# Designing a minibinder against a NadR/Ttd14 AAA domain

The target, from an Actinomycetes NadR/Ttd14 AAA domain-containing protein: MRVAISGTHGIGKTTLADALCARLPGHVMVDEPYYLLEEQGYEFDFPPSREDYRAMLACSVRSLRSPPPSRAVFDRTPLDYLAYLAANGADPAQEADASMLRPAFATLDLLVIAVITPETERVLPAAELSGLRSRMNDALLELVYDDPLDAWNDTPVLELSGPLDNRLEAILDVLKPASAGPGAGPTESGAEEPRQG

The starting binder, 91 residues long: MKEDESFIIVGPAPKEILEEGKKLGLIGKQKYSSEKLEVIEDFENKTVSVVMKGKIPKKAARKIHEFFDKHPKLRGEKRLEELKKILKKYS

The binder's first strand pairs with the target strand around Val157 to Glu159. Its second helix lies against target Tyr145, near several acidic residues, and its N-terminus reaches target Val174. All structures and binding effects here are computed, not measured.

Each trial alters the incumbent, the best design so far. Substituted residues are always the binder's.

## The paired strand and its surroundings

Q: Ile8 forms backbone hydrogen bonds with target Val157 and Glu159 and packs against Leu158. With leucine in place of Ile8, is the binder predicted to hold on more firmly?

A: No, far less firmly, and no reliable bound arrangement emerges. Isoleucine's branching near the backbone favors a strand, so its shape may matter as much as its hydrophobicity.

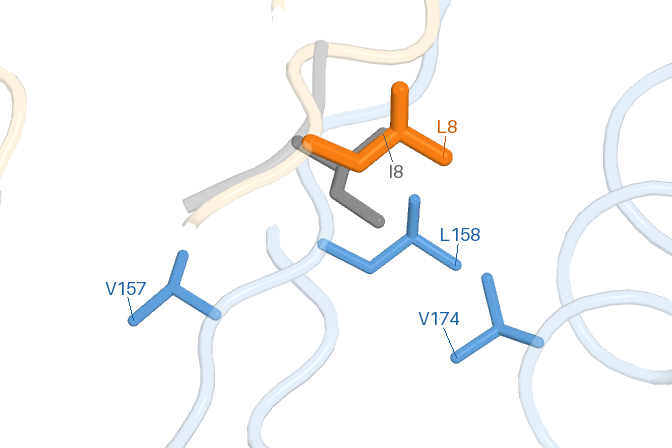
Leucine in place of Ile8, overlaid on the earlier pose beside target Val157, Leu158 and Val174, with the old side chain gray, the new orange and target residues blue. These views use one predicted model apiece and draw its polar contacts as dashes; the text goes by what most predictions agree on, which may be fewer bonds.

Q: Is a variant with proline in place of Ile8, at that same strand pairing, a stronger predicted binder than the incumbent?

A: No, much weaker, again without a dependable pose. Proline lacks a backbone NH and fits strands poorly, which probably disrupts the pairing.

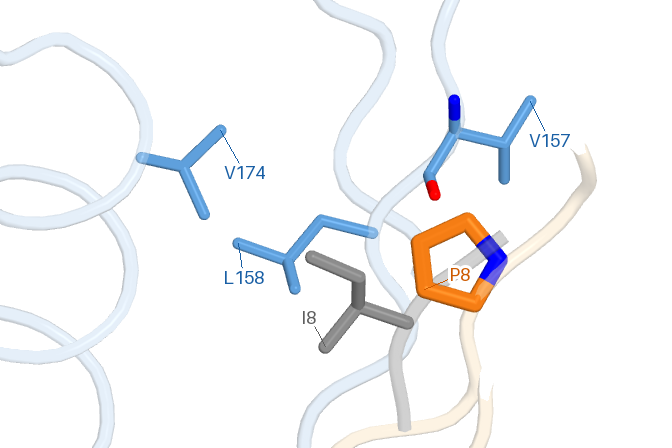
Proline in place of Ile8, with target Val157, Leu158 and Val174.

Q: Ile27, in a loop, makes no lasting target contact. How does valine in place of Ile27 affect the computed favorability of binding?

A: It goes up, and this variant becomes the incumbent. Val27 also stays clear of the target. Binder Arg62 gains packing against target Tyr145, while Pro12 and Lys58 each lose some packing. The effect is presumably indirect.

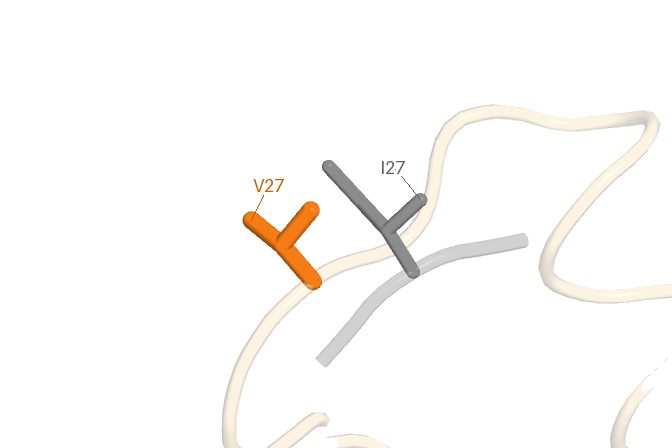
Valine in place of Ile27, with no target residue near enough to draw.

## The helix and outlying contacts

Q: Ala61 and His65 rest on target Tyr145; His65 also touches Leu141 and hydrogen-bonds to Tyr145 and Glu159. Lys55 and Asp69 graze target Asp154 and Thr117, respectively. Would arginine in place of Lys55, aspartate in place of Ala61, asparagine in place of His65 and tyrosine in place of Asp69 give a firmer predicted hold?

A: No, a far looser one, with no trustworthy pose. Pressing a charge against Tyr145 or shrinking residue 65 could be costly, but no substitution is isolated.

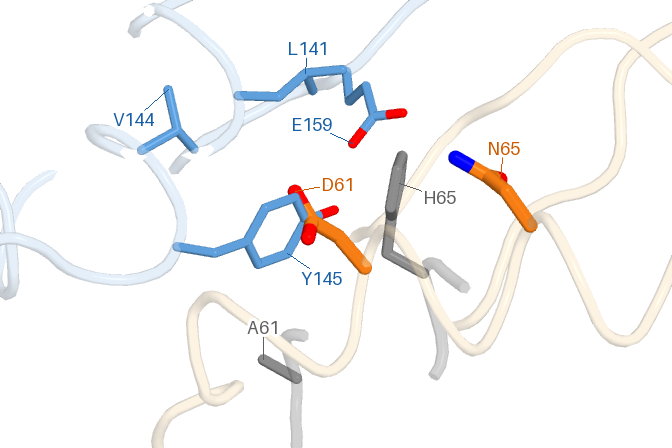
Asparagine in place of His65 and aspartate in place of Ala61, overlaid on the earlier pose near target Leu141, Val144, Tyr145 and Glu159.

Q: Lys2 has no persistent target partner. Is the variant with glutamate in place of Lys2 a stronger predicted binder?

A: No, about equivalent, so the incumbent stays. Glu2 only brushes target Ala178, suggesting that charge here matters little in this design.

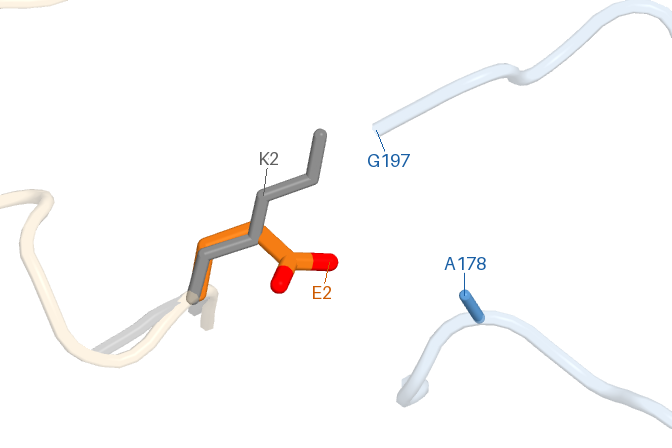
Glutamate in place of Lys2, with target Ala178 and Gly197.

Q: Lys46, on the fourth strand, grazes target Asn166. How does leucine in place of Lys46 affect computed binding?

A: It becomes less favorable. Leu46 finds no steady partner. Binder Pro12 and Lys58 regain packing, but the salt bridge from Lys29 to target Asp173 disappears, as does His65's contact with target Leu141. These distant losses may explain the decline.

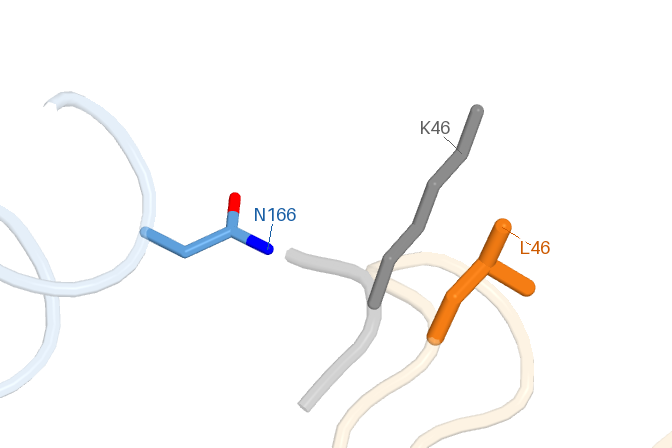
Leucine in place of Lys46, with target Asn166.

Q: Ser6 and Ile8 pair with the target strand, Phe7 packs against target Val144, Tyr145 and Val157, and Lys55 skims Asp154. Would aspartate in place of Ser6, tryptophan in place of Phe7, and leucine in place of both Ile8 and Lys55 tighten the predicted hold?

A: No, it loosens greatly, and no pose is reliable. Leu8 is similarly damaging alone, so the other substitutions cannot be judged.

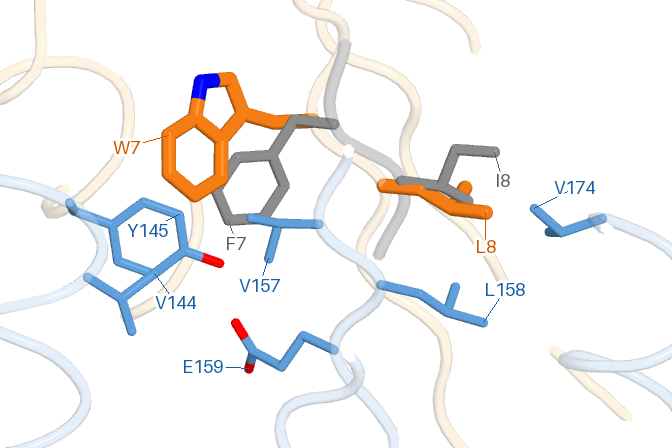
Tryptophan in place of Phe7 and leucine in place of Ile8, with target Val144, Tyr145, Val157 to Glu159 and Val174.

Q: Lys58 hydrogen-bonds to the backbone of target Asp146 and Asp147 and lies against Asp147. Is the variant with aspartate in place of Lys58 a stronger predicted binder?

A: No, far weaker. The binder adopts a different pose, with Asp58 out of steady contact. The acidic patch probably repels it, and aspartate cannot replace lysine as a hydrogen-bond donor.

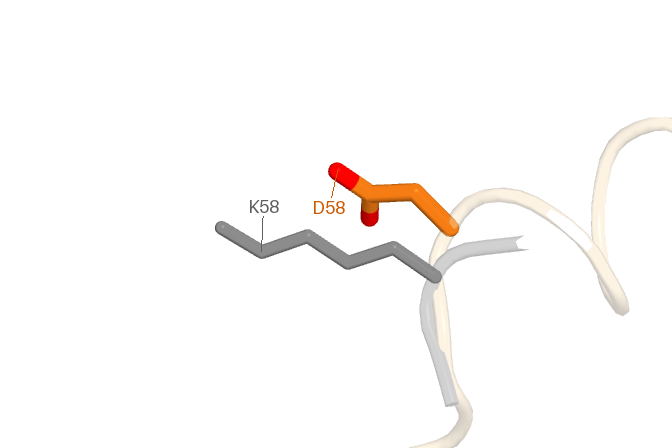
Aspartate in place of Lys58, with the old binder overlaid on the new pose and no target residue near enough to draw.

## Around target Tyr145 and Glu159

Q: Ile9 packs against target Glu159. How does methionine in place of Ile9 affect the computed favorability of binding?

A: It goes down. Met9 keeps that contact and reaches target Tyr145, and binder Arg62 picks up target Glu142, but His65 loses target Leu141. The longer side chain may crowd the helix's seat.

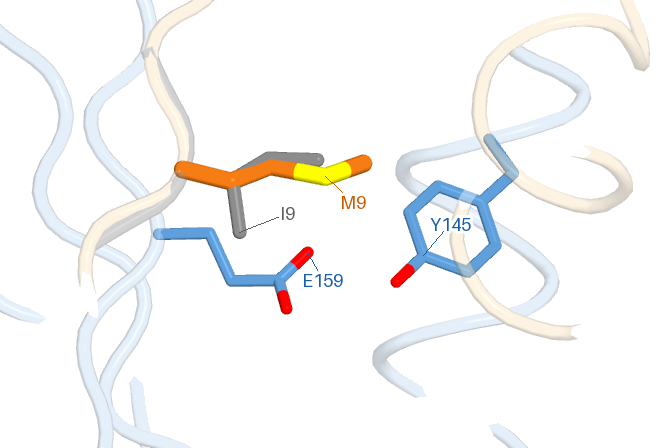
Methionine in place of Ile9, with target Tyr145 and Glu159.

Q: His65 touches target Leu141 and hydrogen-bonds to Tyr145 and Glu159, Asp69 grazes Thr117, and Lys2 and Glu44 lack steady partners. Would glutamate in place of Lys2, aspartate in place of Glu44, arginine in place of His65 and valine in place of Asp69 give a firmer predicted hold?

A: Yes, firmer, and all four enter the incumbent. Arg65 packs against Leu141, Tyr145 and Glu159 and forms a salt bridge with Glu159; the other three make no lasting contact. Binder Lys58 gains a hydrogen bond to target Trp152's backbone, while Met1 and Phe7 each lose an interaction. Arginine's reach and charge plausibly help, but it is not tested alone.

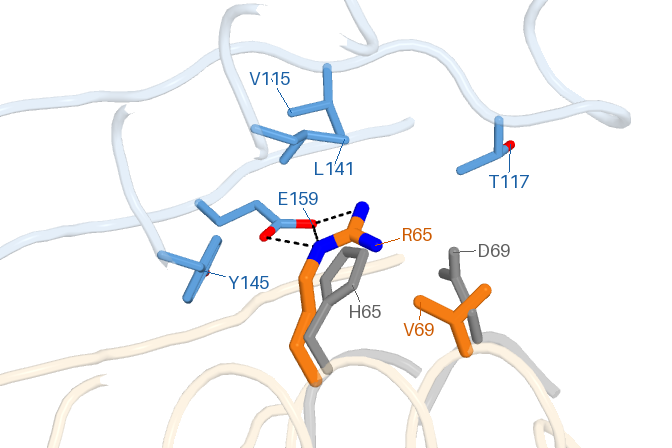
Arginine in place of His65 and valine in place of Asp69, with target Val115, Thr117, Leu141, Tyr145 and Glu159.

Q: Ser6 bonds to target Val157 through its backbone. Is the variant with tryptophan in place of Ser6 a stronger predicted binder?

A: No, weaker. The bond survives and binder Met1 and Phe7 recover their lost interactions, but Ile8 loses a contact with target Val174. The large ring gains no packing and may nudge the strand.

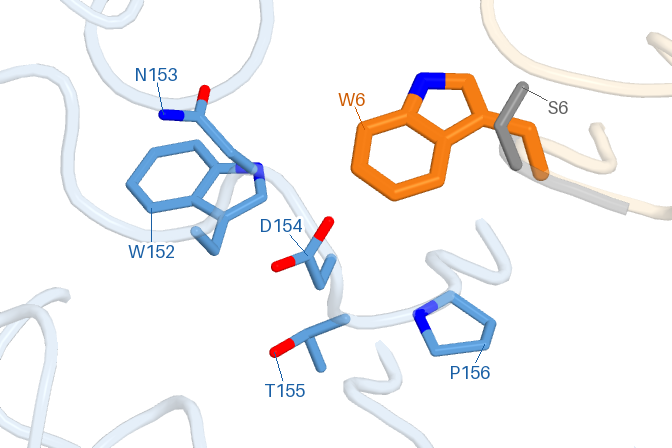
Tryptophan in place of Ser6, with target Trp152 to Pro156.

Q: Pro12 rests on target Gly162, Gly28 has no steady partner, Asn45 grazes Asn166, Glu169 and Asp173, and Arg65 bridges to Glu159. How do glutamate in place of Pro12, serine in place of Gly28, and lysine in place of both Asn45 and Arg65 affect computed binding?

A: It becomes far less favorable. Glu12 touches target Pro163, Ser28 stays clear, and Lys45 forms a salt bridge with Asp173. Lys65 keeps the Glu159 bridge but loses Leu141, and binder Thr47 loses target Asn166. Lost packing may outweigh the added salt bridge, though no single substitution can be blamed.

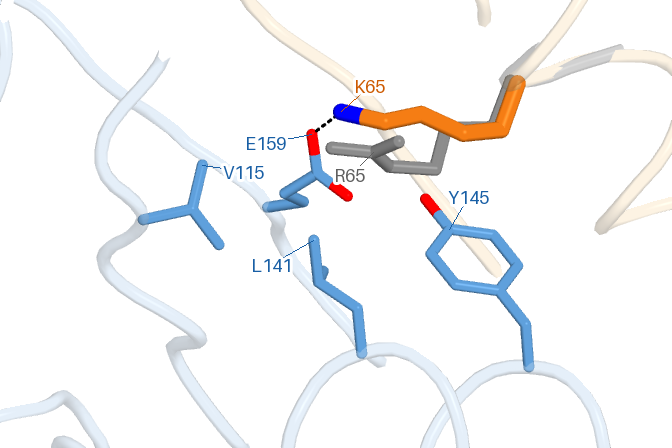
Lysine in place of Arg65, with target Val115, Leu141, Tyr145 and Glu159.

## The N-terminus, strand and helix

Q: Glu5 only skims target Pro156. With phenylalanine in place of Glu5, is the binder predicted to hold on more firmly?

A: Yes, more firmly, and this becomes the incumbent. Phe5 packs against target Leu110, Pro156 and Val174, a hydrophobic patch that likely suits a ring better than a carboxylate. Binder Met1 moves from Leu110 to the target's Met1 and Asp109. Binder Glu2 gains a backbone bond to Val174, while Ile8 loses touch with it.

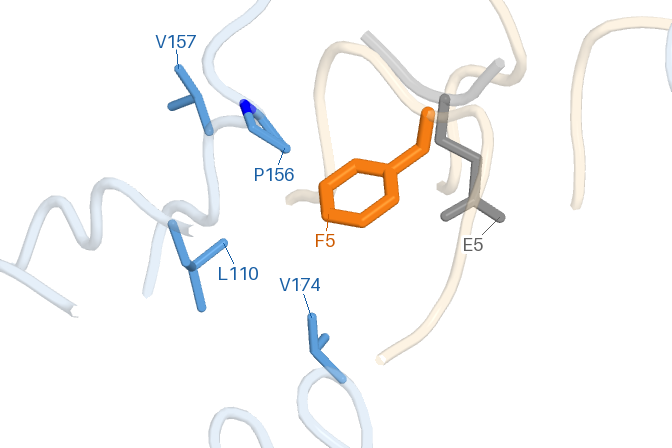
Phenylalanine in place of Glu5, with target Leu110, Pro156, Val157 and Val174.

Q: Ser6 still pairs with target Val157. Is the variant with glycine in place of Ser6 a stronger predicted binder?

A: No, about equivalent, and serine stays. The backbone bond persists, so the side chain appears dispensable here, even though bulk is unwelcome.

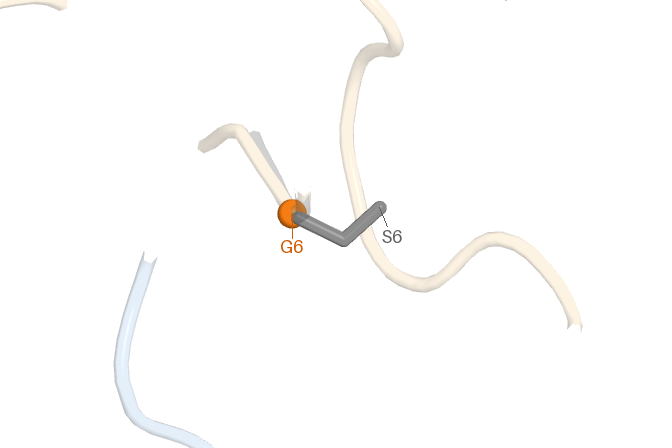
Glycine in place of Ser6, with no target residue near enough to draw.

Q: Arg62 packs against target Tyr145 and forms a salt bridge with Asp146. How does methionine in place of Arg62 affect the computed favorability of binding?

A: It is essentially unaffected, and arginine stays. Met62 keeps the packing without the bridge, while binder Lys58 trades a salt bridge with target Asp147 for a bond to its backbone. Charge at position 62 seems optional.

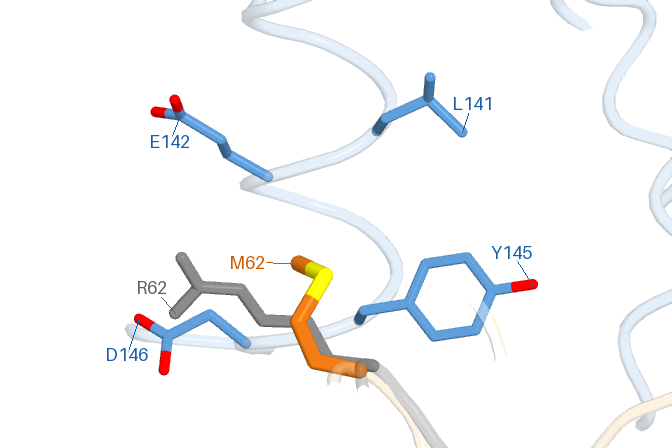
Methionine in place of Arg62, with target Leu141, Glu142, Tyr145 and Asp146.

Q: Ile9 still lies against target Glu159. Would leucine in place of Ile9 give a firmer predicted hold?

A: No, about the same, so isoleucine stays. Leu9 makes the same contact and, unlike methionine, does not reach target Tyr145, which may be why it is tolerated.

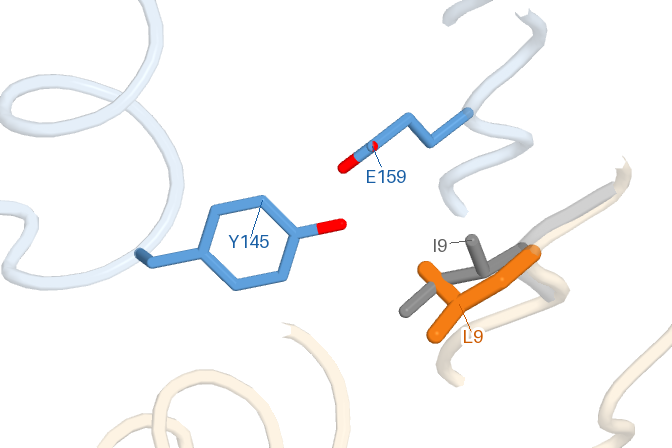
Leucine in place of Ile9, with target Tyr145 and Glu159.

## What this target wants

The best design carries Glu2, Phe5, Val27, Asp44, Arg65 and Val69. It is predicted to bind far better than the start, with a confidently modelled interface.

Its sequence: MEEDFSFIIVGPAPKEILEEGKKLGLVGKQKYSSEKLEVIEDFDNKTVSVVMKGKIPKKAARKIREFFVKHPKLRGEKRLEELKKILKKYS

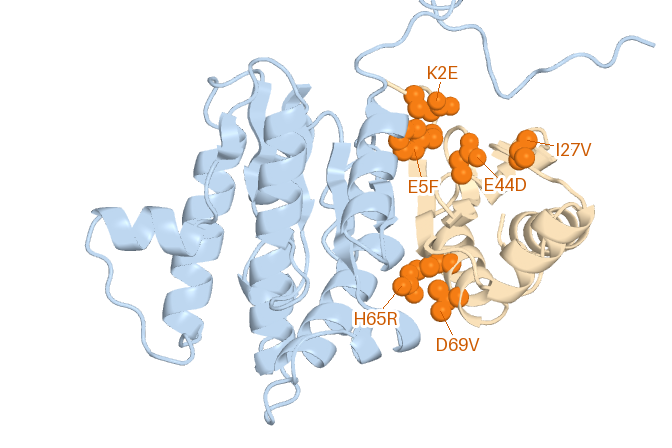
The final complex, with the target pale blue, the binder pale orange and side chains differing from the start as orange spheres.

The predictions favor an intact strand pairing, with binder residues 6, 8 and 10 bonded to the backbone of target Val157, Glu159 and Ser161. They prefer isoleucine at 8, a small residue at 6, and isoleucine or leucine at 9. Phenylalanine at 5 suits the patch formed by target Leu110, Pro156 and Val174.

Binder Phe7, Ala61, Arg62 and Arg65 surround target Tyr145, though methionine also serves at 62. The favored design places Lys58 beside target Asp147 and Arg65 against target Glu159, the latter supported only by combined substitutions. Away from the main contacts, valine at 27 and lysine at 46 are preferred.

The predictions argue against leucine or proline at 8, tryptophan at 6, methionine at 9, leucine at 46 and aspartate at 58.